# Reshaping a nanobody against a bacterial DUF1905 protein

The target is a bacterial protein containing a DUF1905 domain, possibly only that domain: MDEYERKIKAKVWLYPGPSPWYFITIPEKNSLEIKKKFGAFHRGWGSIPVRIRLGLTNWDTSIFWEKKGTYILPIKKSVRASEKITSGDTVSFTMTIQNIV

The starting binder is a nanobody, numbered sequentially like the target: EVQLVESGGGVVQPGGSLRLSCVASRITISLFFAAWYRQTPGNQRDWLATIIGDIGTSYADSVKGRFTVSRDNAKNTVYLQMNSLRPEDTALYYCRDFAYDYWGQGTLVTVSS

This is the structural model for those sequences.
Amino acid sequence: MDEYERKIKAKVWLYPGPSPWYFITIPEKNSLEIKKKFGAFHRGWGSIPVRIRLGLTNWDTSIFWEKKGTYILPIKKSVRASEKITSGDTVSFTMTIQNIV
Amino acid sequence: EVQLVESGGGVVQPGGSLRLSCVASRITISLFFAAWYRQTPGNQRDWLATIIGDIGTSYADSVKGRFTVSRDNAKNTVYLQMNSLRPEDTALYYCRDFAYDYWGQGTLVTVSS
Repeated sequence: MDEYERKIKAKVWLYPGPSPWYFITIPEKNSLEIKKKFGAFHRGWGSIPVRIRLGLTNWDTSIFWEKKGTYILPIKKSVRASEKITSGDTVSFTMTIQNIV
Repeated sequence: EVQLVESGGGVVQPGGSLRLSCVASRITISLFFAAWYRQTPGNQRDWLATIIGDIGTSYADSVKGRFTVSRDNAKNTVYLQMNSLRPEDTALYYCRDFAYDYWGQGTLVTVSS
């Protein structure tokens, strides 16, 4: 199986600043699985391309590793607008990692 | 110990261009979520631009249309292309990595005739 697919439920959080960005922390268990399985094949020096299915929206994006030891998923404005997502919301999505082996 | 290194600063005439570079000392510092700031003496660091991988960029109004932030995945490098430079762009320019919360030491840009 050359594919990793998981249904994830997690809270959206805001990184504050003059141009704030919205993220989801990939749960520690999934983050460690991903790092172990795909860490040697990181694209862009510690980022991993993913496909996200959330509500009615599908898109390709990347997750990146951060100092707390988890992957972080950025959520672009167009998806937040169409799915009516804001910080503090809990969302469910399917995350797929392909093309690794 | 130095984690991020900026380069490409120098002296340029008004209307000129410079490209700044930021590199990380370690492979685990991806610069996937990075930003540029600048600072003049006696003032706080001003945010200029943010990049998140290939997902998006954002700019302060003062530099929008003149400055472009970009990232080269193969070189693990973030750039700031600065065009149409003005004397008020004279500052020490810093790179920041948000994933590890690191700052560089800065590179000086002077815009003067």

The site spans target strands bearing Tyr15, Trp21, Phe23, Phe64, Ile72 and Pro74, bordered by loops around Ser19, Trp45 and Lys67. All three of the nanobody's binding loops (CDRs) and some framework residues meet it.

All structures and binding effects here come from structure prediction, not laboratory measurement. Each round modifies the best design so far, called the reference, and swaps are always in the binder.

## Ile27Met and Ile55Asn

What do Ile27Met in CDR1 and Ile55Asn in CDR2 do together? Predicted affinity falls steeply. Ile27 grazes the target's Trp45 and Ile55 rests on its Pro74, but the variant has no reliable pose, so neither swap can be singled out.

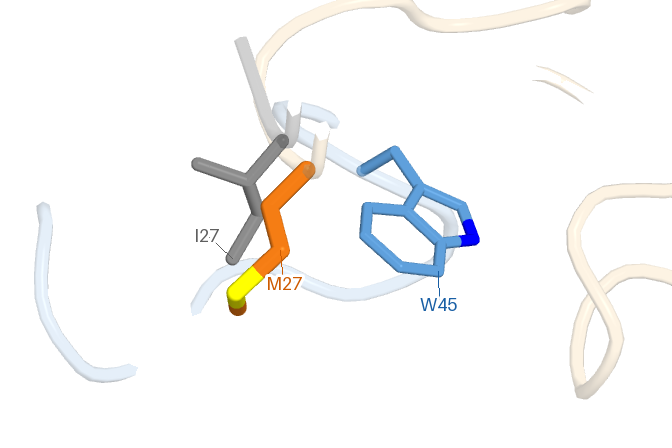
Ile27Met beside Trp45, with the old side chain gray, the new one orange and target residues blue. In every panel, a dashed line is a polar contact in that particular model; some don't hold up in repeat predictions, and the text doesn't count them.

## Ala99Gln

How does Ala99Gln fare in CDR3? It is predicted to impair binding severely. Ala99 lies against the target's Phe64 and Glu66 and forms a backbone-to-backbone hydrogen bond with Lys67. Glutamine gives no dependable pose; a longer side chain may not fit where the backbones come so close.

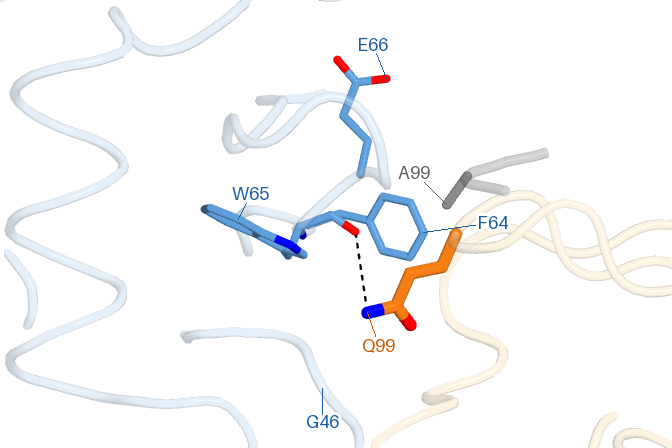
Ala99Gln with the target's Gly46, Phe64, Trp65 and Glu66.

## Tyr100Asp

Next door, what comes of Tyr100Asp? Predicted affinity drops sharply. Tyr100 leans on the target's Lys67, and although aspartate could pair with that charge, no convincing complex emerges. The ring's broad surface may matter more.

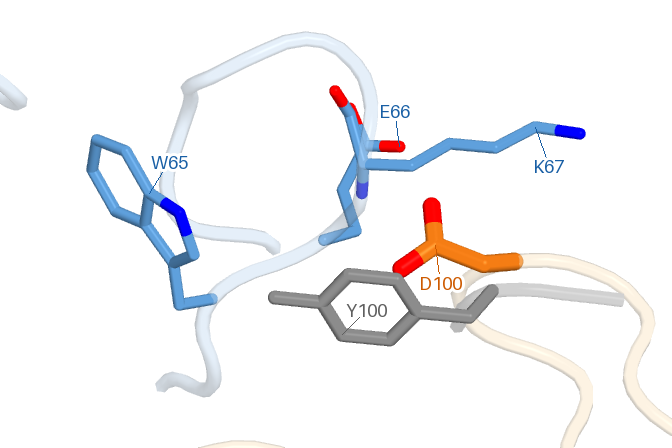
Tyr100Asp laid onto the earlier pose, near the target's Trp65, Glu66 and Lys67.

## Phe33Trp

What happens with Phe33Trp in CDR1? Predicted affinity rises greatly, and this becomes the reference. Phe33 sits among the target's Tyr15, Trp21, Phe23 and Phe64. Tryptophan gives up Trp21, keeps the others and reaches Ile72, so its larger ring probably fills this hydrophobic hollow better.

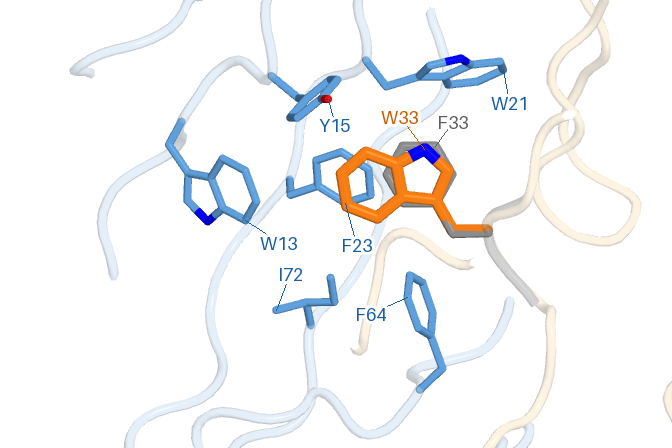
Phe33Trp among the target's Trp13, Tyr15, Trp21, Phe23, Phe64 and Ile72.

## Phe98Trp

And the same enlargement in CDR3, Phe98Trp? This is predicted to impair binding badly. Phe98 lies against the target's Tyr15, whereas tryptophan leaves the pose uncertain, perhaps because it is too bulky here.

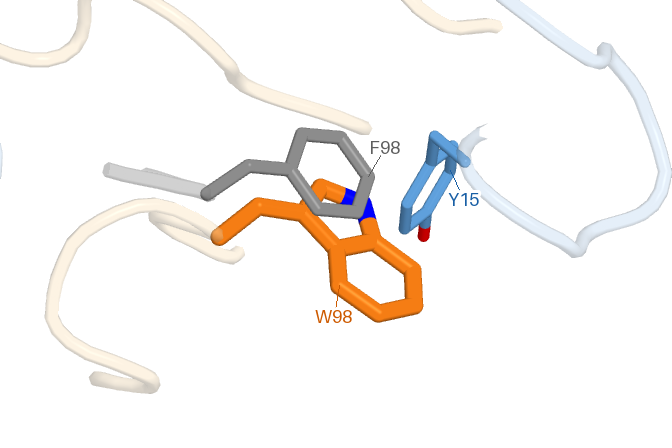
Phe98Trp beside the target's Tyr15.

## Phe98Trp and Tyr100Ser

What if Phe98Trp comes with Tyr100Ser? Predicted affinity again falls far below the reference. The binder shifts, taking residue 98 from the target's Tyr15 to Trp21 and Trp45, while Ser100 loses Lys67 and finds no stable partner. Contacts with the target's Ser19, Gly46 and Ser62 also go.

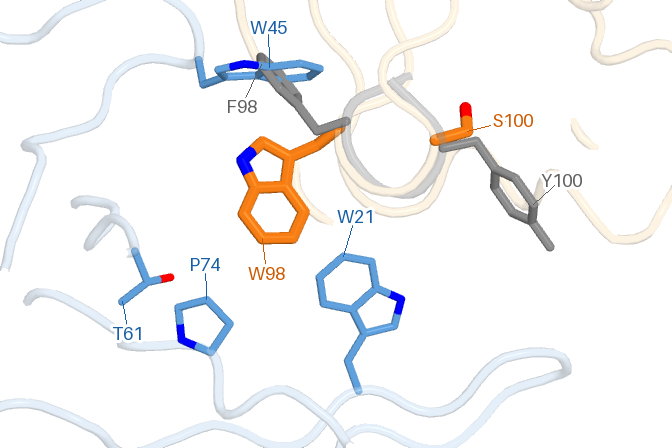
Phe98Trp and Tyr100Ser, with the old binder laid onto the new pose, near the target's Trp21, Trp45, Thr61 and Pro74.

## Trp33Tyr

How does another aromatic, through Trp33Tyr, compare? The predicted loss of affinity is large. Tyrosine keeps the target's Tyr15 and Phe23 and hydrogen-bonds to the Ser19 backbone, but lets go of Phe64 and Ile72. The binder's Ile52 also leaves Pro74. The new bond apparently cannot repay the lost hydrophobic packing.

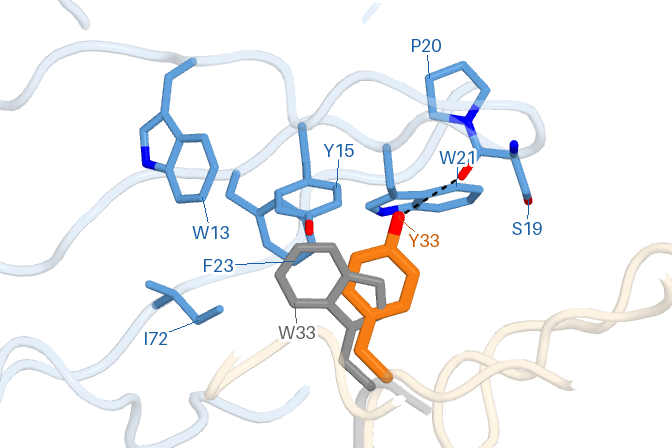
Trp33Tyr with target residues including Tyr15, Ser19, Phe23 and Ile72.

## Tyr100Lys

What does a positive charge do, with Tyr100Lys? It is predicted to impair binding heavily. Where tyrosine rests on the target's Lys67, lysine only brushes Lys67 and Trp65. Charge repulsion may contribute, but since aspartate also fares poorly, losing the ring is the simpler explanation.

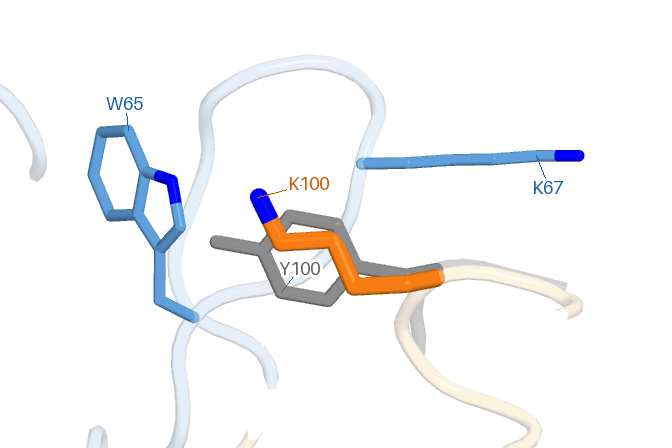
Tyr100Lys near the target's Trp65 and Lys67.

## Ser30Tyr

Back in CDR1, what follows from Ser30Tyr? Predicted affinity falls a long way. Serine sits against the target's Gly46, and tyrosine adds Trp45. However, the binder's Ile27 loses Gly44, Phe32 trades Ser62 for Ile72, and Trp33 loses Phe64, suggesting that the bulky ring displaces the loop.

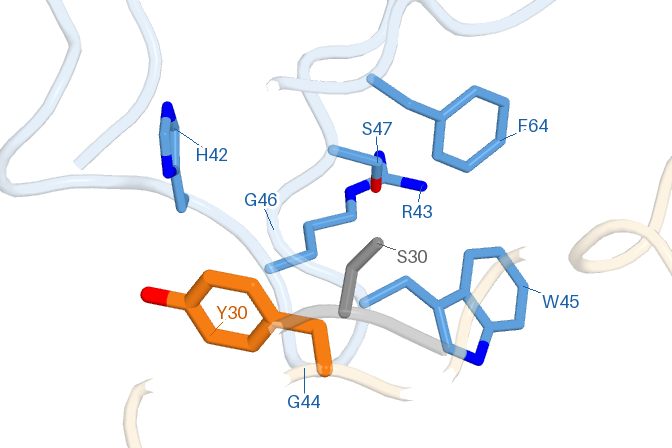
Ser30Tyr beside the target's His42 to Ser47 stretch and Phe64.

## Trp33Phe and Ser58Asn

Where does Trp33Phe lead when paired with Ser58Asn in CDR2? Predicted affinity drops substantially. Asn58 keeps serine's hydrogen bond to the target's Ser19, while Phe33 regains Trp21 and loses Ile72. The earlier comparison at position 33 suggests that this reversal could explain the drop, leaving asparagine's own effect unknown.

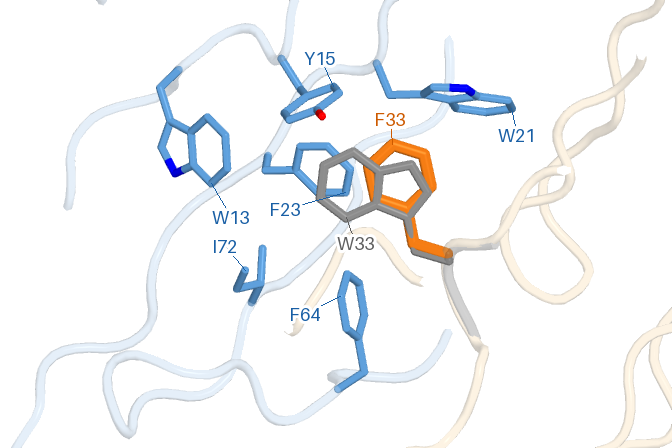
Trp33Phe with the target's Trp13, Tyr15, Trp21, Phe23, Phe64 and Ile72.

## Ile55Leu and Ala99Ile

How do the hydrophobic swaps Ile55Leu and Ala99Ile fare? Together they are predicted to impair binding severely. In the reference, Ile55 touches the target's Trp21, Pro74 and Lys76, and Ala99 tucks against Phe64 and Glu66. The variant has no trustworthy pose. Crowding at 99 is plausible, but its effect is not isolated.

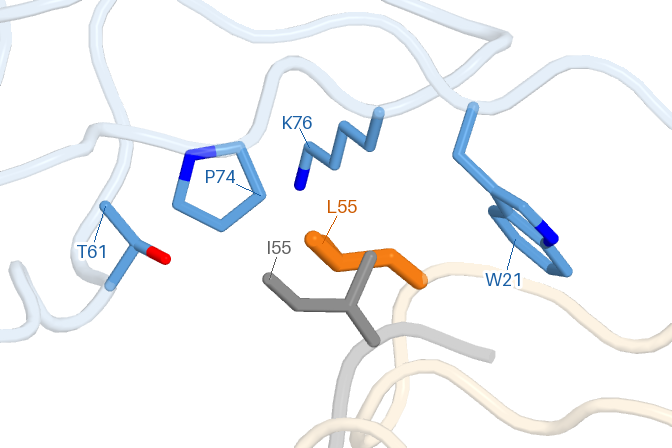
Ile55Leu near the target's Trp21, Thr61, Pro74 and Lys76.

## Ile52Leu and Tyr100His

What about Ile52Leu in CDR2 with Tyr100His? Predicted affinity falls markedly. Leu52 retains the target's Trp21, Phe23 and Pro74 and adds Phe64. His100 still meets Lys67, which gains a salt bridge to the binder's Asp101. These contacts do not explain the decline.

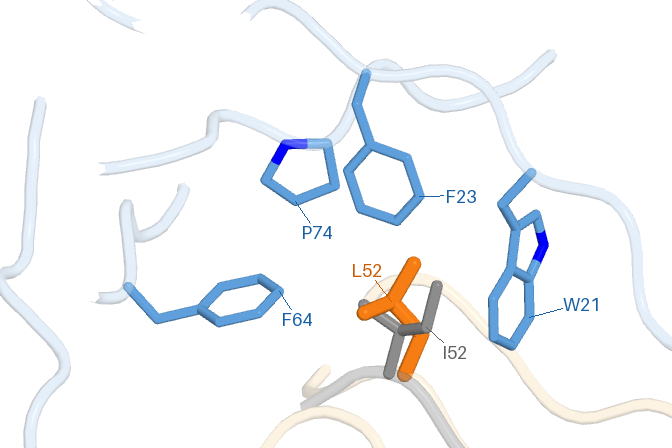
Ile52Leu among the target's Trp21, Phe23, Phe64 and Pro74.

## Ile55Thr and Ala99Trp

What results from Ile55Thr with Ala99Trp? A large fall in predicted affinity. The binder shifts, and Trp99 meets the target's Trp13, Phe23, Glu66 and Ile72 without alanine's backbone bond to Lys67. Thr55 merely skims Lys76. The binder's Asp54 gains hydrogen bonds to Ser62, but Trp33 loses Phe64. The new contacts seem a poor trade for the old arrangement.

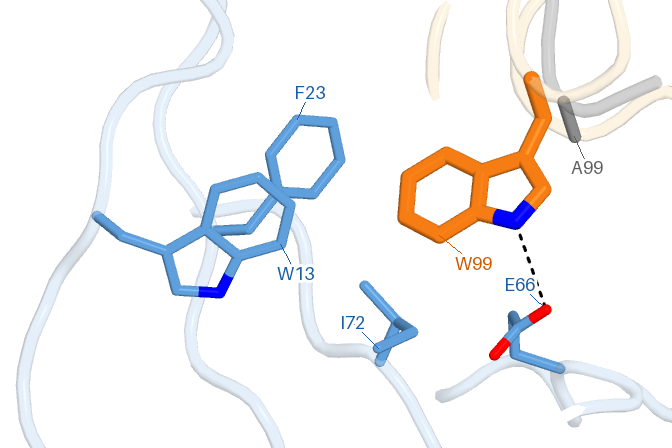
Ala99Trp, with the old binder laid onto the new pose, near the target's Trp13, Phe23, Glu66 and Ile72.

## Trp33Lys and Tyr100Ser

What is the effect of Trp33Lys with Tyr100Ser? The pair is predicted to impair binding greatly. No credible pose remains once the rings facing the target's hollow and Lys67 are gone. Burying a charge among hydrophobic residues is usually costly, though either swap could be responsible.

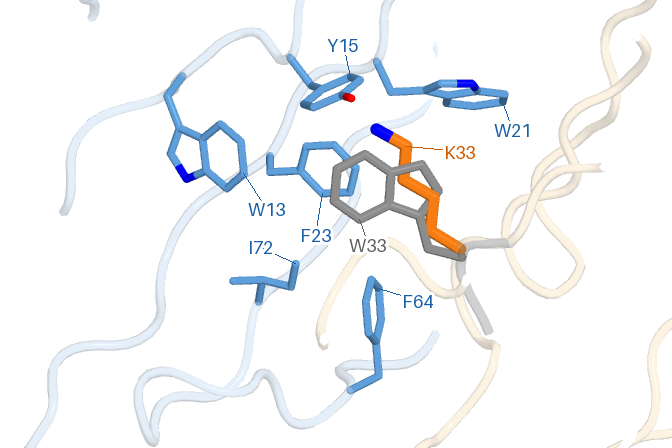
Trp33Lys laid onto the earlier pose, among target residues including Tyr15, Phe23, Phe64 and Ile72.

## Phe98Met

How does a flexible side chain do, with Phe98Met? Predicted affinity is essentially unchanged, so the reference keeps Phe98. Methionine also lies against the target's Tyr15, and the binder's Tyr100 picks up Trp65 and Glu66. Moderate hydrophobic bulk seems sufficient at 98, aromatic or not.

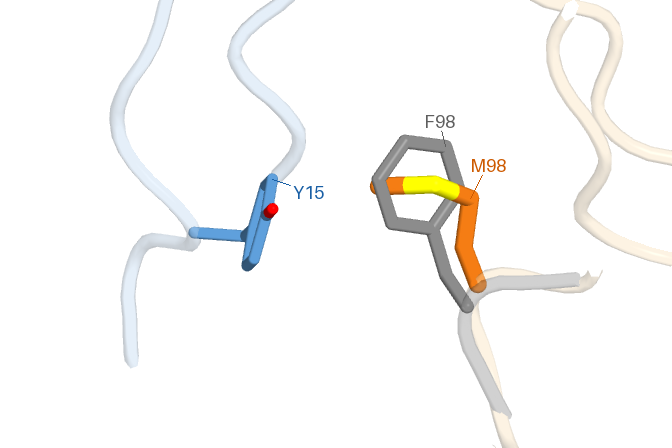
Phe98Met against the target's Tyr15.

## Ile29Val and Ile55Gln

What do Ile29Val in CDR1 and Ile55Gln bring? They are predicted to improve binding, and both enter the reference. Neither residue at 29 holds a lasting target contact. Residue 55 moves from the target's Trp21, Pro74 and Lys76 to lie against Thr61, hydrogen-bonding to it and to the Asp60 backbone. The binder's Tyr100 also gains Trp65. Glutamine's long, polar reach is a plausible cause, although valine could help indirectly.

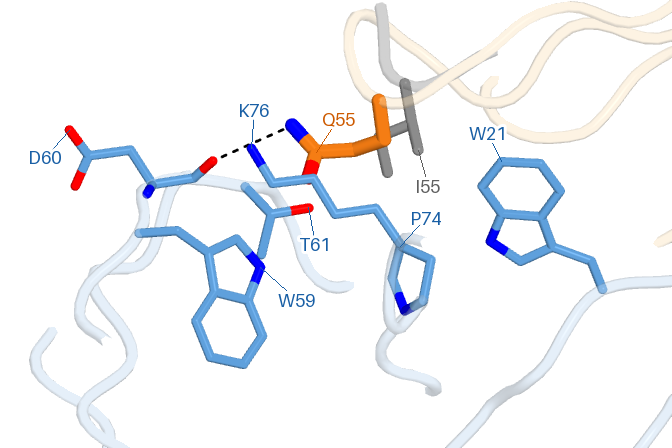
Ile55Gln with target residues including Trp21, Asp60, Thr61, Pro74 and Lys76.

## Ser30Gly

What happens when Ser30Gly removes a side chain? Predicted affinity falls. Serine's contact with the target's Gly46 gives way to a faint touch on Trp45. The binder's Phe32 gains Ser47, but Thr50 loses Ser19 and Tyr100 loses Trp65. With tyrosine also disfavored, this spot seems to suit a side chain of modest size.

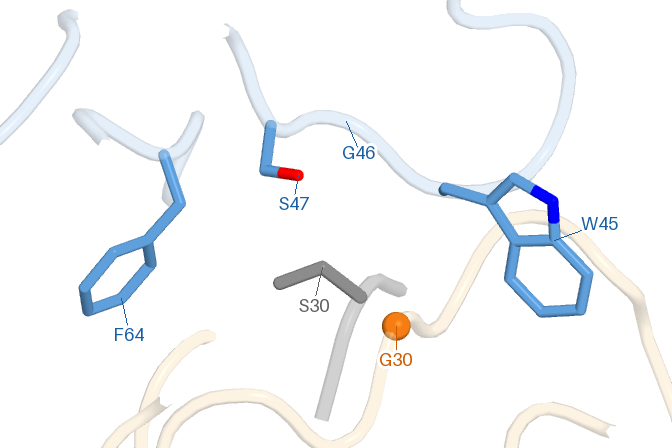
Ser30Gly near the target's Trp45, Gly46, Ser47 and Phe64.

## Ile52Val

And trimming one carbon, with Ile52Val? Predicted affinity rises, and the swap is kept. Valine stays against the target's Trp21 and Pro74 but no longer reaches Phe23. It may ease crowding beside the binder's Trp33, though the contacts alone do not explain the gain.

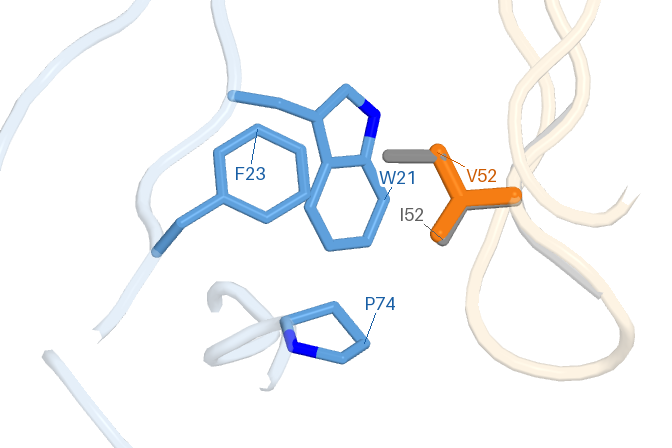
Ile52Val beside the target's Trp21, Phe23 and Pro74.

## What this target wants

The best design carries Ile29Val, Phe33Trp, Ile52Val and Ile55Gln: EVQLVESGGGVVQPGGSLRLSCVASRITVSLFWAAWYRQTPGNQRDWLATIVGDQGTSYADSVKGRFTVSRDNAKNTVYLQMNSLRPEDTALYYCRDFAYDYWGQGTLVTVSS

Its interface is confidently modelled, and its predicted affinity is far above the starting nanobody's.

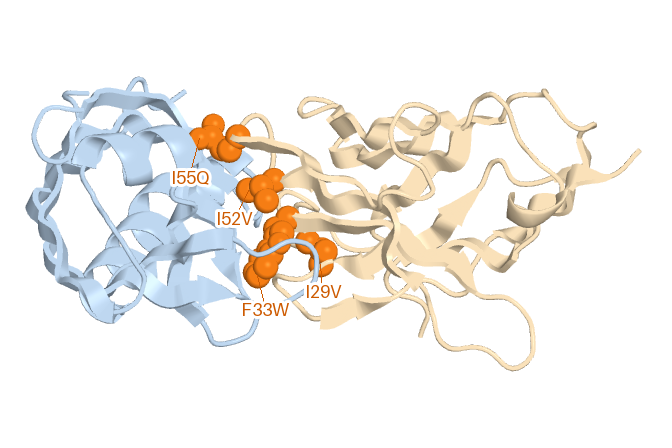
The final complex, with the target pale blue, the binder pale orange and the changed side chains as orange spheres.

The predictions favor tryptophan at binder position 33, filling the hollow formed by the target's Tyr15, Phe23, Phe64 and Ile72, with Phe32 alongside on Ser62 and Phe64. In CDR2 they favor a compact valine at 52 against Trp21 and Pro74. Glutamine at 55, bonding to Asp60 and Thr61, also looks suitable, though it was only tested together with Val29. The binder's Ser58 keeps its hydrogen bond to Ser19.

In CDR3, the predictions favor phenylalanine or methionine at 98 against the target's Tyr15, which the binder's Arg96 also hydrogen-bonds. They favor alanine at 99, where the backbone pairs with Lys67, and tyrosine at 100 along Trp65, Glu66 and Lys67.

They disfavor smaller rings at 33, tryptophan at 98, added bulk at 99, either charge at 100, and tyrosine or glycine in place of Ser30. Extra contacts are no guarantee of higher predicted affinity, especially when they disturb the packing around Trp33.